The target is 6-carboxy-5,6,7,8-tetrahydropterin synthase from Bacteria, an enzyme of the pathway that makes queuosine; the sequence shown may be one domain of it. The binder is a minibinder of 72 residues.

Target sequence: MVYLTRRYRFSAAHRLHNDALTAEENARVYGKCNNPYGHGHNYALEVTLAGPINAQTGMVYDLAALDHTVEQEVLERFDHTHLNLDVDNFRTRVPTTENLCIEIFNLLRDTLNGAGPDGAHLKRVRLEETSSNSFEYEGG

Starting binder sequence: GIAEAIYEQFRDGEFSLVDAGVPESELEKFYEDPEEFLEYLVEEAGEGLDSEEDQEDLLAFIRMHKRAFERR

The site on the target combines strand residues (Arg9, Ser11 to Ala13, Gly40 to Asn42, Glu129 and Thr130), loops (Asn35 to His39, Asp79 to His82, Ser131) and a few helix residues (Lys32, Leu85, Asp86). It is rich in histidine, has an exposed aromatic ring at Tyr37, and carries positive charge at Arg9 and Lys32. The starting binder meets it with the loop around residues 13 to 18, with helix 2, and with the long helix 4.

Every structure here is modelled, and every effect on binding comes from a computed interface score, not from an experiment. Each variant is compared with the parent sequence, meaning the best design so far. All edits are in the binder.

## Variant 1: M64Y

Kindly say what you would expect M64Y to do to the predicted strength of binding, if anything. Met64 sits on helix 4 and packs against the target's Ala12, Ala13, His80, Thr81 and His82.

Prediction: it weakens binding, by a large margin, and the parent sequence stays as it was. Tyr64 gains a hydrogen bond to the backbone of the target's His80 and still touches Thr81, but loses Ala12, Ala13 and His82. A likely reason is that a bulky, rigid ring fits this pocket less well than a flexible methionine.

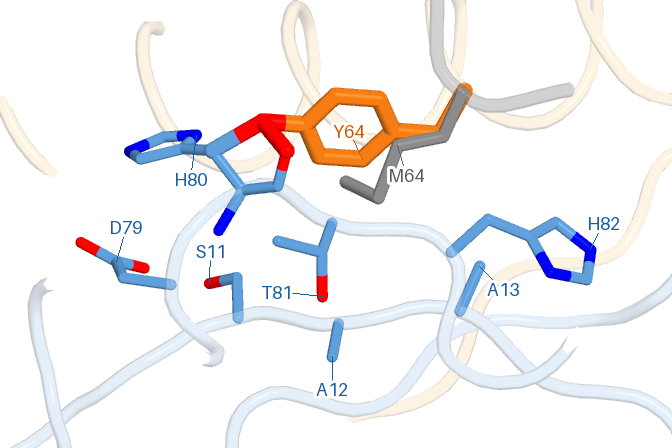
Close-up of M64Y, with the old side chain in gray, the new one in orange and target residues, including Ala12, Ala13, His80 and His82, in blue. In every panel, a dashed line is a polar contact in that particular model; the description keeps to bonds found in a majority of the models.

## Variant 2: S16D/F61H/M64I/H65Q

What is the net effect on predicted binding when the parent sequence is altered to give S16D/F61H/M64I/H65Q? In the loop, Ser16 hydrogen-bonds to the target's Asn35 and packs on His39. On helix 4, Phe61 packs on Ser11, Gly40, His41 and Asn42, Met64 fills the pocket just described, and His65 bonds to the backbone of Gly38.

Prediction: a net gain in binding. All four edits carry forward together. Asp16 now hydrogen-bonds to both Asn35 and His39; His61 keeps most of the packing and adds a hydrogen bond to Asn42; Ile64 holds His80, Thr81 and His82; Gln65 keeps the Gly38 bond. The binder's Asp19 also forms a salt bridge with the target's Lys32. The added polar and charged contacts probably help, though this variant cannot say which edit matters most.

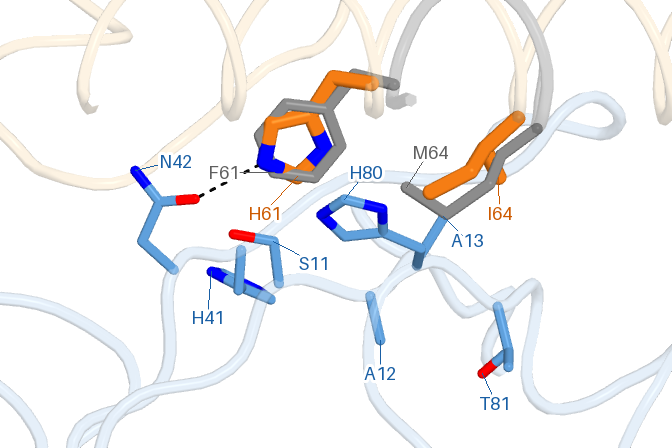
Close-up of M64I and F61H, with target residues including Ser11, His41, Asn42 and His80.

## Variant 3: D12E/F15L/F69R/R72M

Would D12E/F15L/F69R/R72M make the binder better? Asp12, on helix 1, hydrogen-bonds to the target's Ser131, and Phe15 pairs with Gly40 backbone to backbone. Phe69, on helix 4, and Arg72, just after it, both pack on Tyr37.

Prediction: probably not; it looks far worse, and the parent sequence stands. Most direct contacts survive: Glu12 still reaches Ser131, Leu15 keeps its backbone bond, and Arg69 and Met72 still touch Tyr37. Elsewhere, however, the binder's Glu14 loses its salt bridge to Lys32 and Asp16 its bond to His39. Those losses may contribute, but the contacts do not single out an edit.

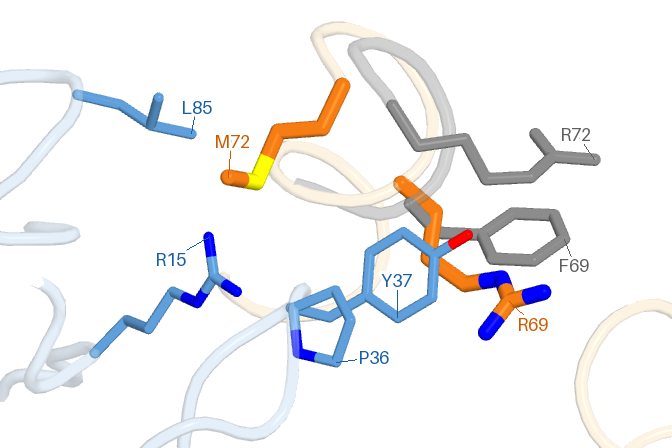
Close-up of R72M and F69R, with target residues including Tyr37 and Leu85.

## Variant 4: Y31F

Say whether Y31F raises predicted binding. Tyr31 is on helix 2 and has no steady contact with the target.

Prediction: it doesn't; binding is flat, and the edit is not carried forward. Phe31 has no steady contact either, although the binder's Val18 now packs on the target's Tyr37. Removing a hydroxyl that faces no target residue would be expected to matter little.

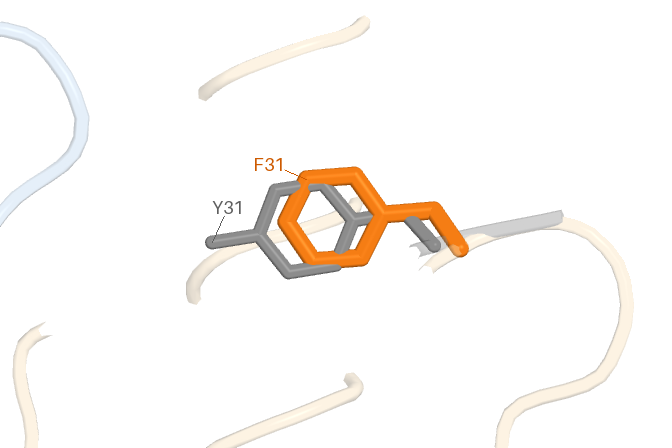
Close-up of Y31F, with no target residue near enough to be drawn.

## Variant 5: D16N

Kindly say what you would expect D16N to do to the predicted strength of binding, if anything. It is a single edit at the loop residue that hydrogen-bonds to the target's Asn35 and His39.

Prediction: it weakens binding, and Asp16 stays. Asn16 still packs on His39 but loses both hydrogen bonds, and the salt bridge from the binder's Glu14 to Lys32 goes too. The two side chains are nearly the same size, so the likely reason is the missing negative charge in a neighborhood that includes Lys32.

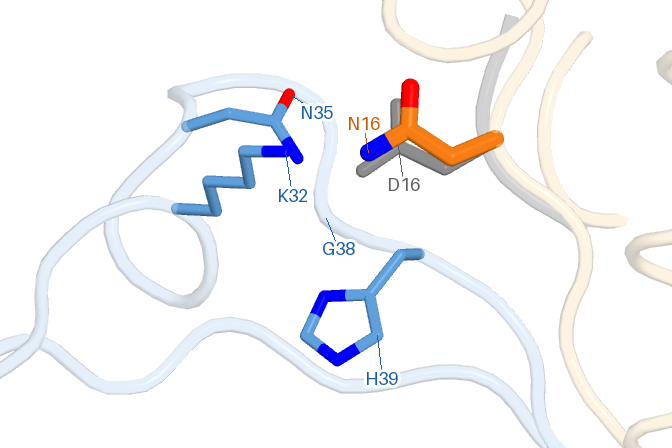
Close-up of D16N, with target residues Lys32, Asn35, Gly38 and His39.

## Variant 6: D16S/H61N/I64M/Q65M

What is the net effect on predicted binding when the parent sequence is altered to give D16S/H61N/I64M/Q65M? The old residues are the four introduced together in variant 2, with the contacts given there.

Prediction: a net loss in binding, so the parent sequence is unchanged. Ser16 makes only faint contact with the target. Asn61 keeps the Asn42 bond but packs only on Gly40, while Met64 and Met65 pack well, on the Ala12 and Ala13 side and on Gly38 and His39. Both salt bridges to Lys32, from Glu14 and Asp19, disappear. Loss of the charge at position 16 is a plausible part of the cause, in line with D16N, but the edits came together.

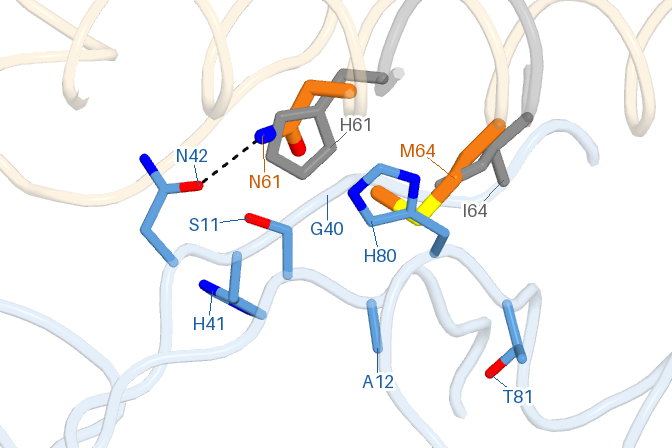
Close-up of I64M and H61N, with target residues including Ala12, Gly40, Asn42 and His80.

## Variant 7: Q65R/R67L/A68G/R72K

Would Q65R/R67L/A68G/R72K make the binder better? Gln65 bonds to the backbone of the target's Gly38, Arg67 forms a salt bridge with Asp86, and Ala68 and Arg72 pack on Tyr37.

Prediction: probably not; it looks far worse, and nothing is carried forward. The model cannot place this variant reliably, so its new contacts cannot be read. R67L does remove the positive charge that faces Asp86, which may be one factor among the four.

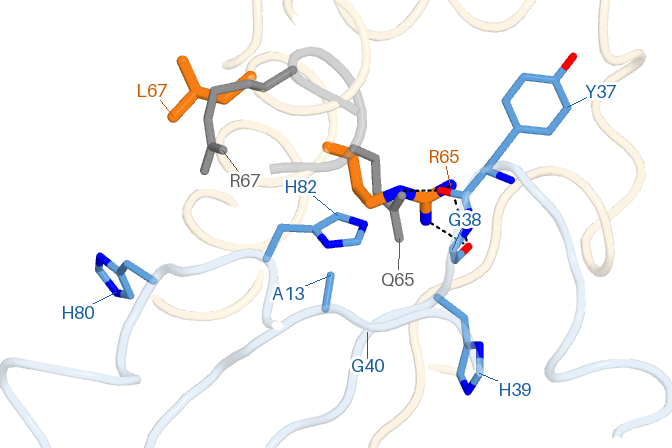
Close-up of Q65R and R67L, with target residues including Tyr37, Gly38 and His80.

## Variant 8: E14D/P23S/L27M/H61F

Say whether E14D/P23S/L27M/H61F raises predicted binding. In the loop before helix 2, Glu14 bridges to the target's Lys32 and packs on His39, His41 and Thr130, while Pro23 touches nothing steadily. Leu27 packs on Tyr37, and His61 sits against Ser11, Gly40 and His41 with a bond to Asn42.

Prediction: it doesn't; it lowers it by a large margin, and the parent sequence remains. Asp14 keeps only a hydrogen bond to His41, Met27 still packs on Tyr37, and Phe61 gains packing but gives up its hydrogen bond. Asp16 loses His39. These changes look small beside the size of the drop, so the contacts do not fully explain it.

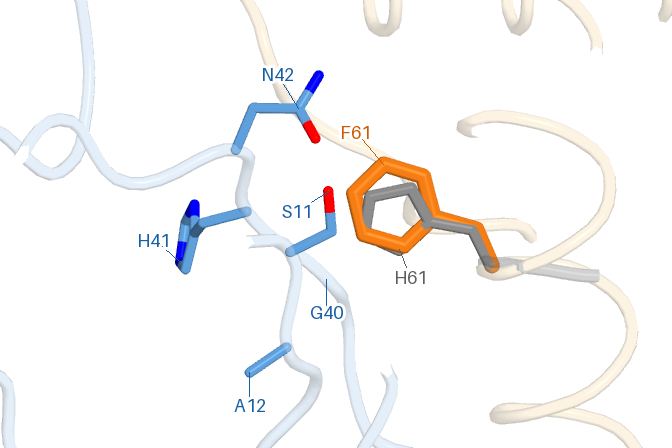
Close-up of H61F, with target residues Ser11, Ala12, Gly40, His41 and Asn42.

## Variant 9: R63K

Kindly say what you would expect R63K to do to the predicted strength of binding, if anything. Arg63 is on helix 4 but has no steady contact with the target.

Prediction: nothing much, and the parent sequence is kept. Lys63 makes no steady contact either. The edit preserves the positive charge at a position away from the interface, which fits a flat result.

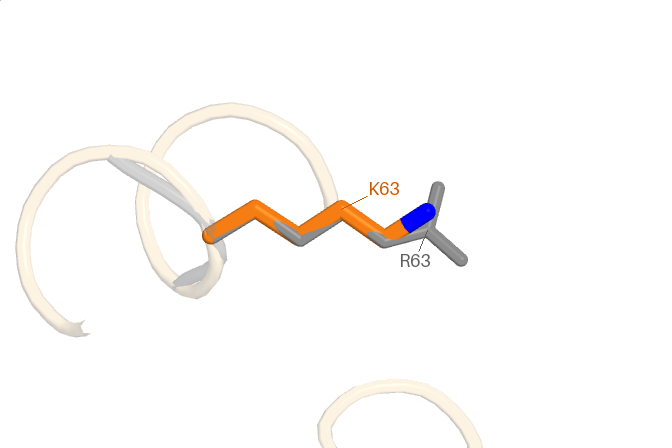
Close-up of R63K, with no target residue near enough to be drawn.

## Variant 10: L58A

What is the net effect on predicted binding when the parent sequence is altered to give L58A? Leu58, also on helix 4, has no steady target contact.

Prediction: no net effect, and Leu58 stays. Ala58 does not touch the target. Two hydrogen bonds appear elsewhere, from the binder's Asp12 to Ser131 and from His61 to the backbone of His41, yet the prediction does not improve with them.

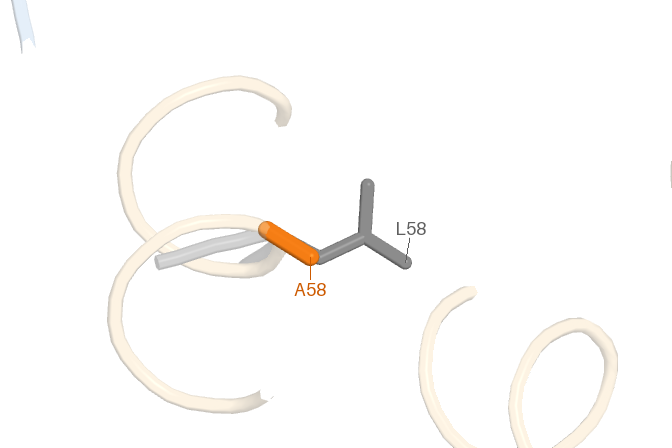
Close-up of L58A, with no target residue near enough to be drawn.

## Variant 11: E24D

Would E24D make the binder better? Glu24, on helix 2, packs on the target's Tyr37.

Prediction: probably not; it looks unchanged, and Glu24 is retained. The shorter Asp24 has only faint contact with Tyr37. Several other binder residues also pack on that ring, which may be why the loss costs so little.

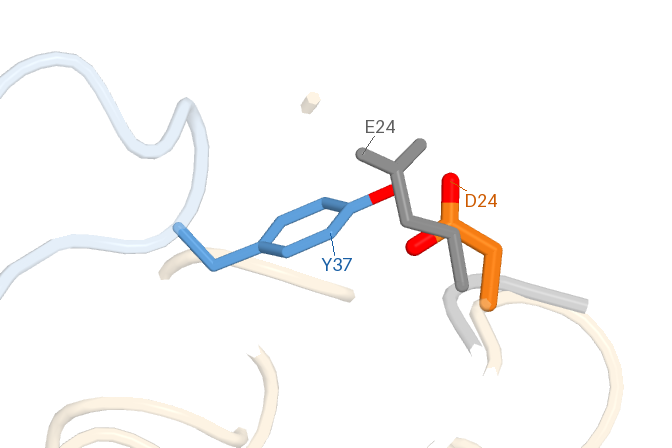
Close-up of E24D, with the target residue Tyr37.

## Variant 12: G13F/D16R/D19T/Q65E

Say whether G13F/D16R/D19T/Q65E raises predicted binding. Gly13 pairs with the target's Asn42 backbone to backbone, Asp16 bonds to Asn35 and His39, Asp19 bridges to Lys32, and Gln65 bonds to the backbone of Gly38.

Prediction: it doesn't; it lowers it greatly, and the parent sequence holds. No trustworthy placement emerges, so there are no new contacts to read. D16R and D19T together replace two negative charges near Lys32 with one positive and one neutral side chain, a likely contributor.

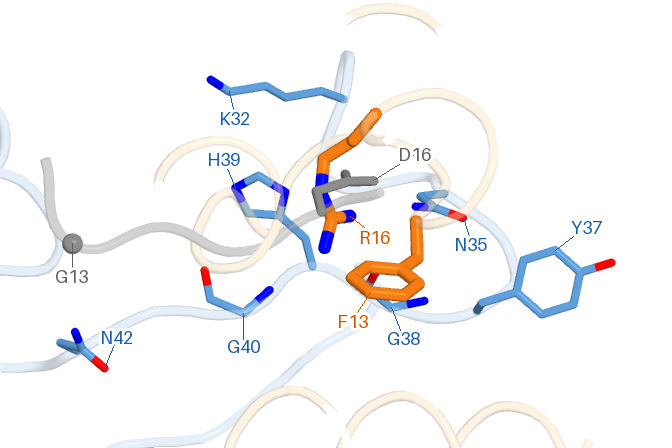
Close-up of D16R and G13F, laid onto the earlier design's pose, with target residues including Lys32, Asn35, His39 and Asn42.

## Variant 13: D16Y/D57E/I64F/F69Q

Kindly say what you would expect D16Y/D57E/I64F/F69Q to do to the predicted strength of binding, if anything. Asp16 has its usual two hydrogen bonds, Asp57 grazes the target around Arg9 and His80, Ile64 packs on His80, Thr81 and His82, and Phe69 packs on Tyr37.

Prediction: it weakens binding, by a large margin, and no edit is kept. The modelled pose is too uncertain to interpret. Phe64 again puts a bulky ring where Tyr64 did poorly, which may be part of the problem, though three other edits came with it.

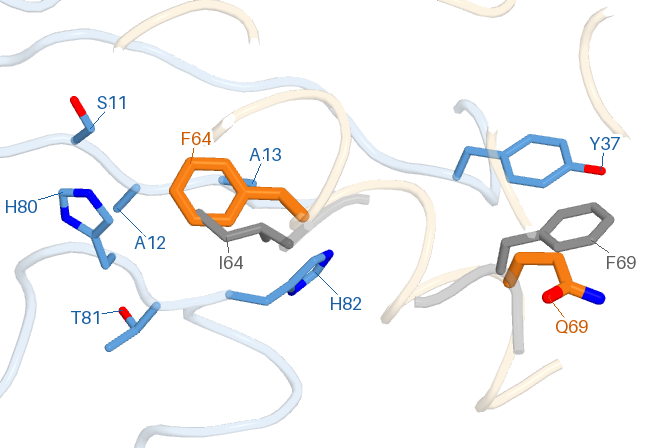
Close-up of I64F and F69Q, with target residues including Ala12, Ala13, Tyr37 and His80.

## Variant 14: E14K/F15M/V18N/A60E

What is the net effect on predicted binding when the parent sequence is altered to give E14K/F15M/V18N/A60E? Glu14 bridges to the target's Lys32, Phe15 pairs with the backbone of Gly40, Val18 packs on Asn35, and Ala60, on helix 4, packs on His80.

Prediction: a large net loss in binding, leaving the parent sequence in place. The new contacts cannot be assigned with confidence. Lys14 would set a positive charge near Lys32, where repulsion is a reasonable suspect.

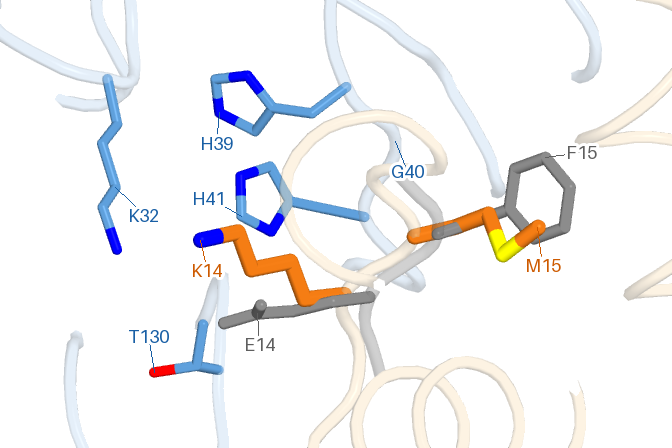
Close-up of E14K and F15M, with target residues including Lys32, His41 and Thr130.

## Variant 15: D12P/E14K/L27K/I64V

Would D12P/E14K/L27K/I64V make the binder better? Asp12 bonds to the target's Ser131, Glu14 bridges to Lys32, Leu27 packs on Tyr37, and Ile64 packs on His80, Thr81 and His82.

Prediction: probably not; it looks far worse, and the parent sequence is unaltered. Once more the model gives no dependable pose. Lys14 brings the same like-charge concern, but its share cannot be separated from the others.

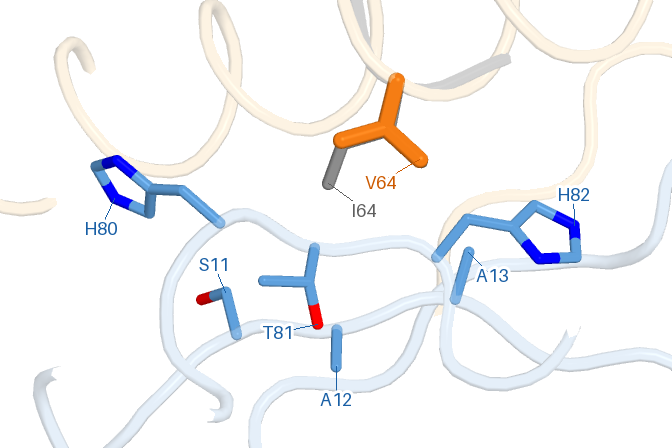
Close-up of I64V, with target residues including Ala12, Ala13, His80 and His82.

## Variant 16: F10L/D12S/D19G/E53A

Say whether F10L/D12S/D19G/E53A raises predicted binding. On helix 1, Phe10 grazes the target's Asn42 and Asp12 bonds to Ser131. Asp19 packs on and bridges to Lys32, and Glu53, on helix 4, lies lightly against Arg9.

Prediction: it doesn't; it lowers it by a large margin, and all four old residues stay. Leu10 and Ser12 keep their contacts, but Gly19 and Ala53 have none that are steady. Losing Asp19's negative charge opposite Lys32 is a plausible contributor, while new contacts at Gly13, Phe15 and Asp57 do not rescue the prediction.

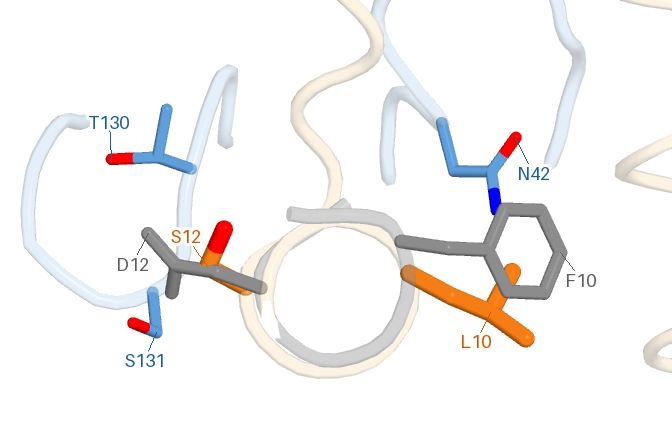
Close-up of D12S and F10L, with target residues Asn42, Thr130 and Ser131.

## Variant 17: E14L/H61F/Q65L/F69Y

Kindly say what you would expect E14L/H61F/Q65L/F69Y to do to the predicted strength of binding, if anything. Glu14 bridges to the target's Lys32, His61 bonds to Asn42, Gln65 bonds to the backbone of Gly38, and Phe69 packs on Tyr37.

Prediction: nothing much, and the parent sequence is kept. Leu14 packs on His39, Phe61 spreads over Ser11, Ala12 and Gly40 to Asn42, Leu65 packs on Ala13, Gly38 and His39, and Tyr69 stays on Tyr37. The added nonpolar packing may offset the lost polar contacts.

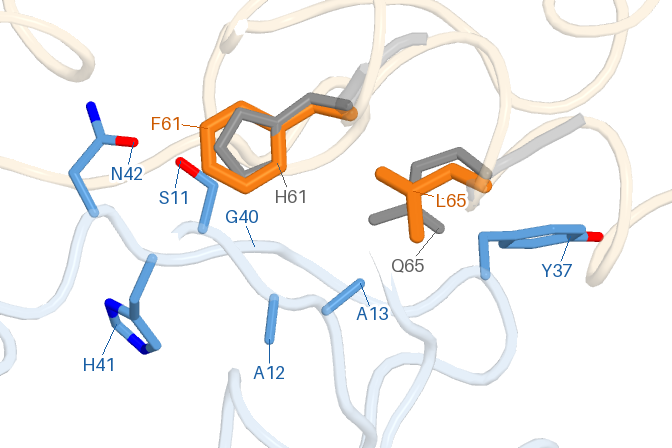
Close-up of H61F and Q65L, with target residues including Ala12, Ala13, Gly38 and Asn42.

## Variant 18: A68V

What is the net effect on predicted binding when the parent sequence is altered to give A68V? Ala68, on helix 4, packs on the target's Tyr37.

Prediction: a net gain in binding, and Val68 is carried forward. Val68 packs on Tyr37 as well, while Phe10 now packs on and hydrogen-bonds to Asn42, and Asp12 pairs with Ser131. Phe69 lets go of Tyr37. The likely reason is that valine offers the ring more nonpolar surface than alanine.

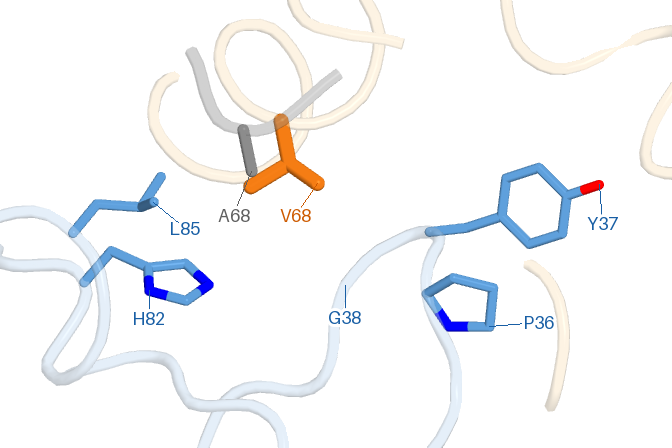
Close-up of A68V, with target residues including Pro36, Tyr37 and Leu85.

## The final design

The best design overall is the starting binder with S16D, F61H, M64I, H65Q and A68V. It is predicted to bind far better than the start.

Final binder sequence: GIAEAIYEQFRDGEFDLVDAGVPESELEKFYEDPEEFLEYLVEEAGEGLDSEEDQEDLLAHIRIQKRVFERR

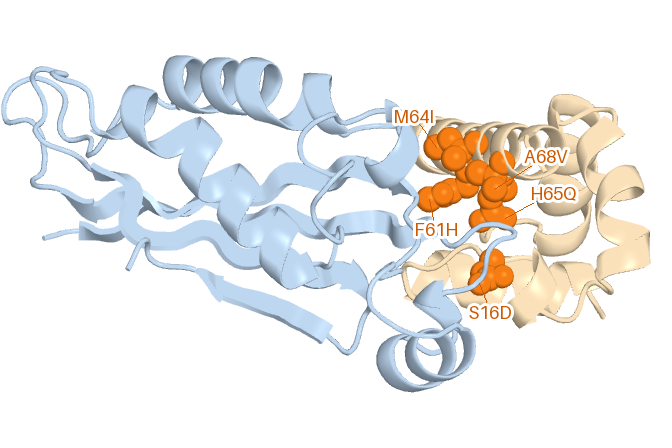
The whole final complex, with the target in pale blue, the binder in pale orange and the side chains that differ from the start as orange spheres.

## What this target wants from a binder

The predictions favor negative charge in the binder's loop, facing Lys32, Asn35 and His39. Position 16 gives the clearest lesson: aspartate is preferred, and even the close mimic asparagine is worse. Asp19 and Glu14 bridge to Lys32 in the final model. Lysine at 14 appears only in variants that fare far worse, yet leucine there is tolerated in one combination, so that bridge may not be essential.

Position 64 wants a compact, flexible or branched nonpolar side chain against His80, Thr81 and His82. Tyrosine is clearly poor, and phenylalanine appears only in a failing group. Isoleucine belongs to the best design, but its advantage over methionine or valine is never isolated. Position 61 accepts histidine, and phenylalanine in one combination.

Tyr37 wants nonpolar cover, and Val68 is the best supported choice. Leu27 and position 69 can also supply it, although polar replacements there were tested only alongside other edits. On helix 4, the acids at 53, 54 and 57 suit Arg9, and Arg67 suits Asp86; these pairings rest on the modelled contacts more than on isolated tests.

What to avoid, then, is positive charge near Lys32, bulky rings at 64, and effort spent on positions such as 31, 58 and 63, which do not touch the target and whose edits leave predicted binding flat.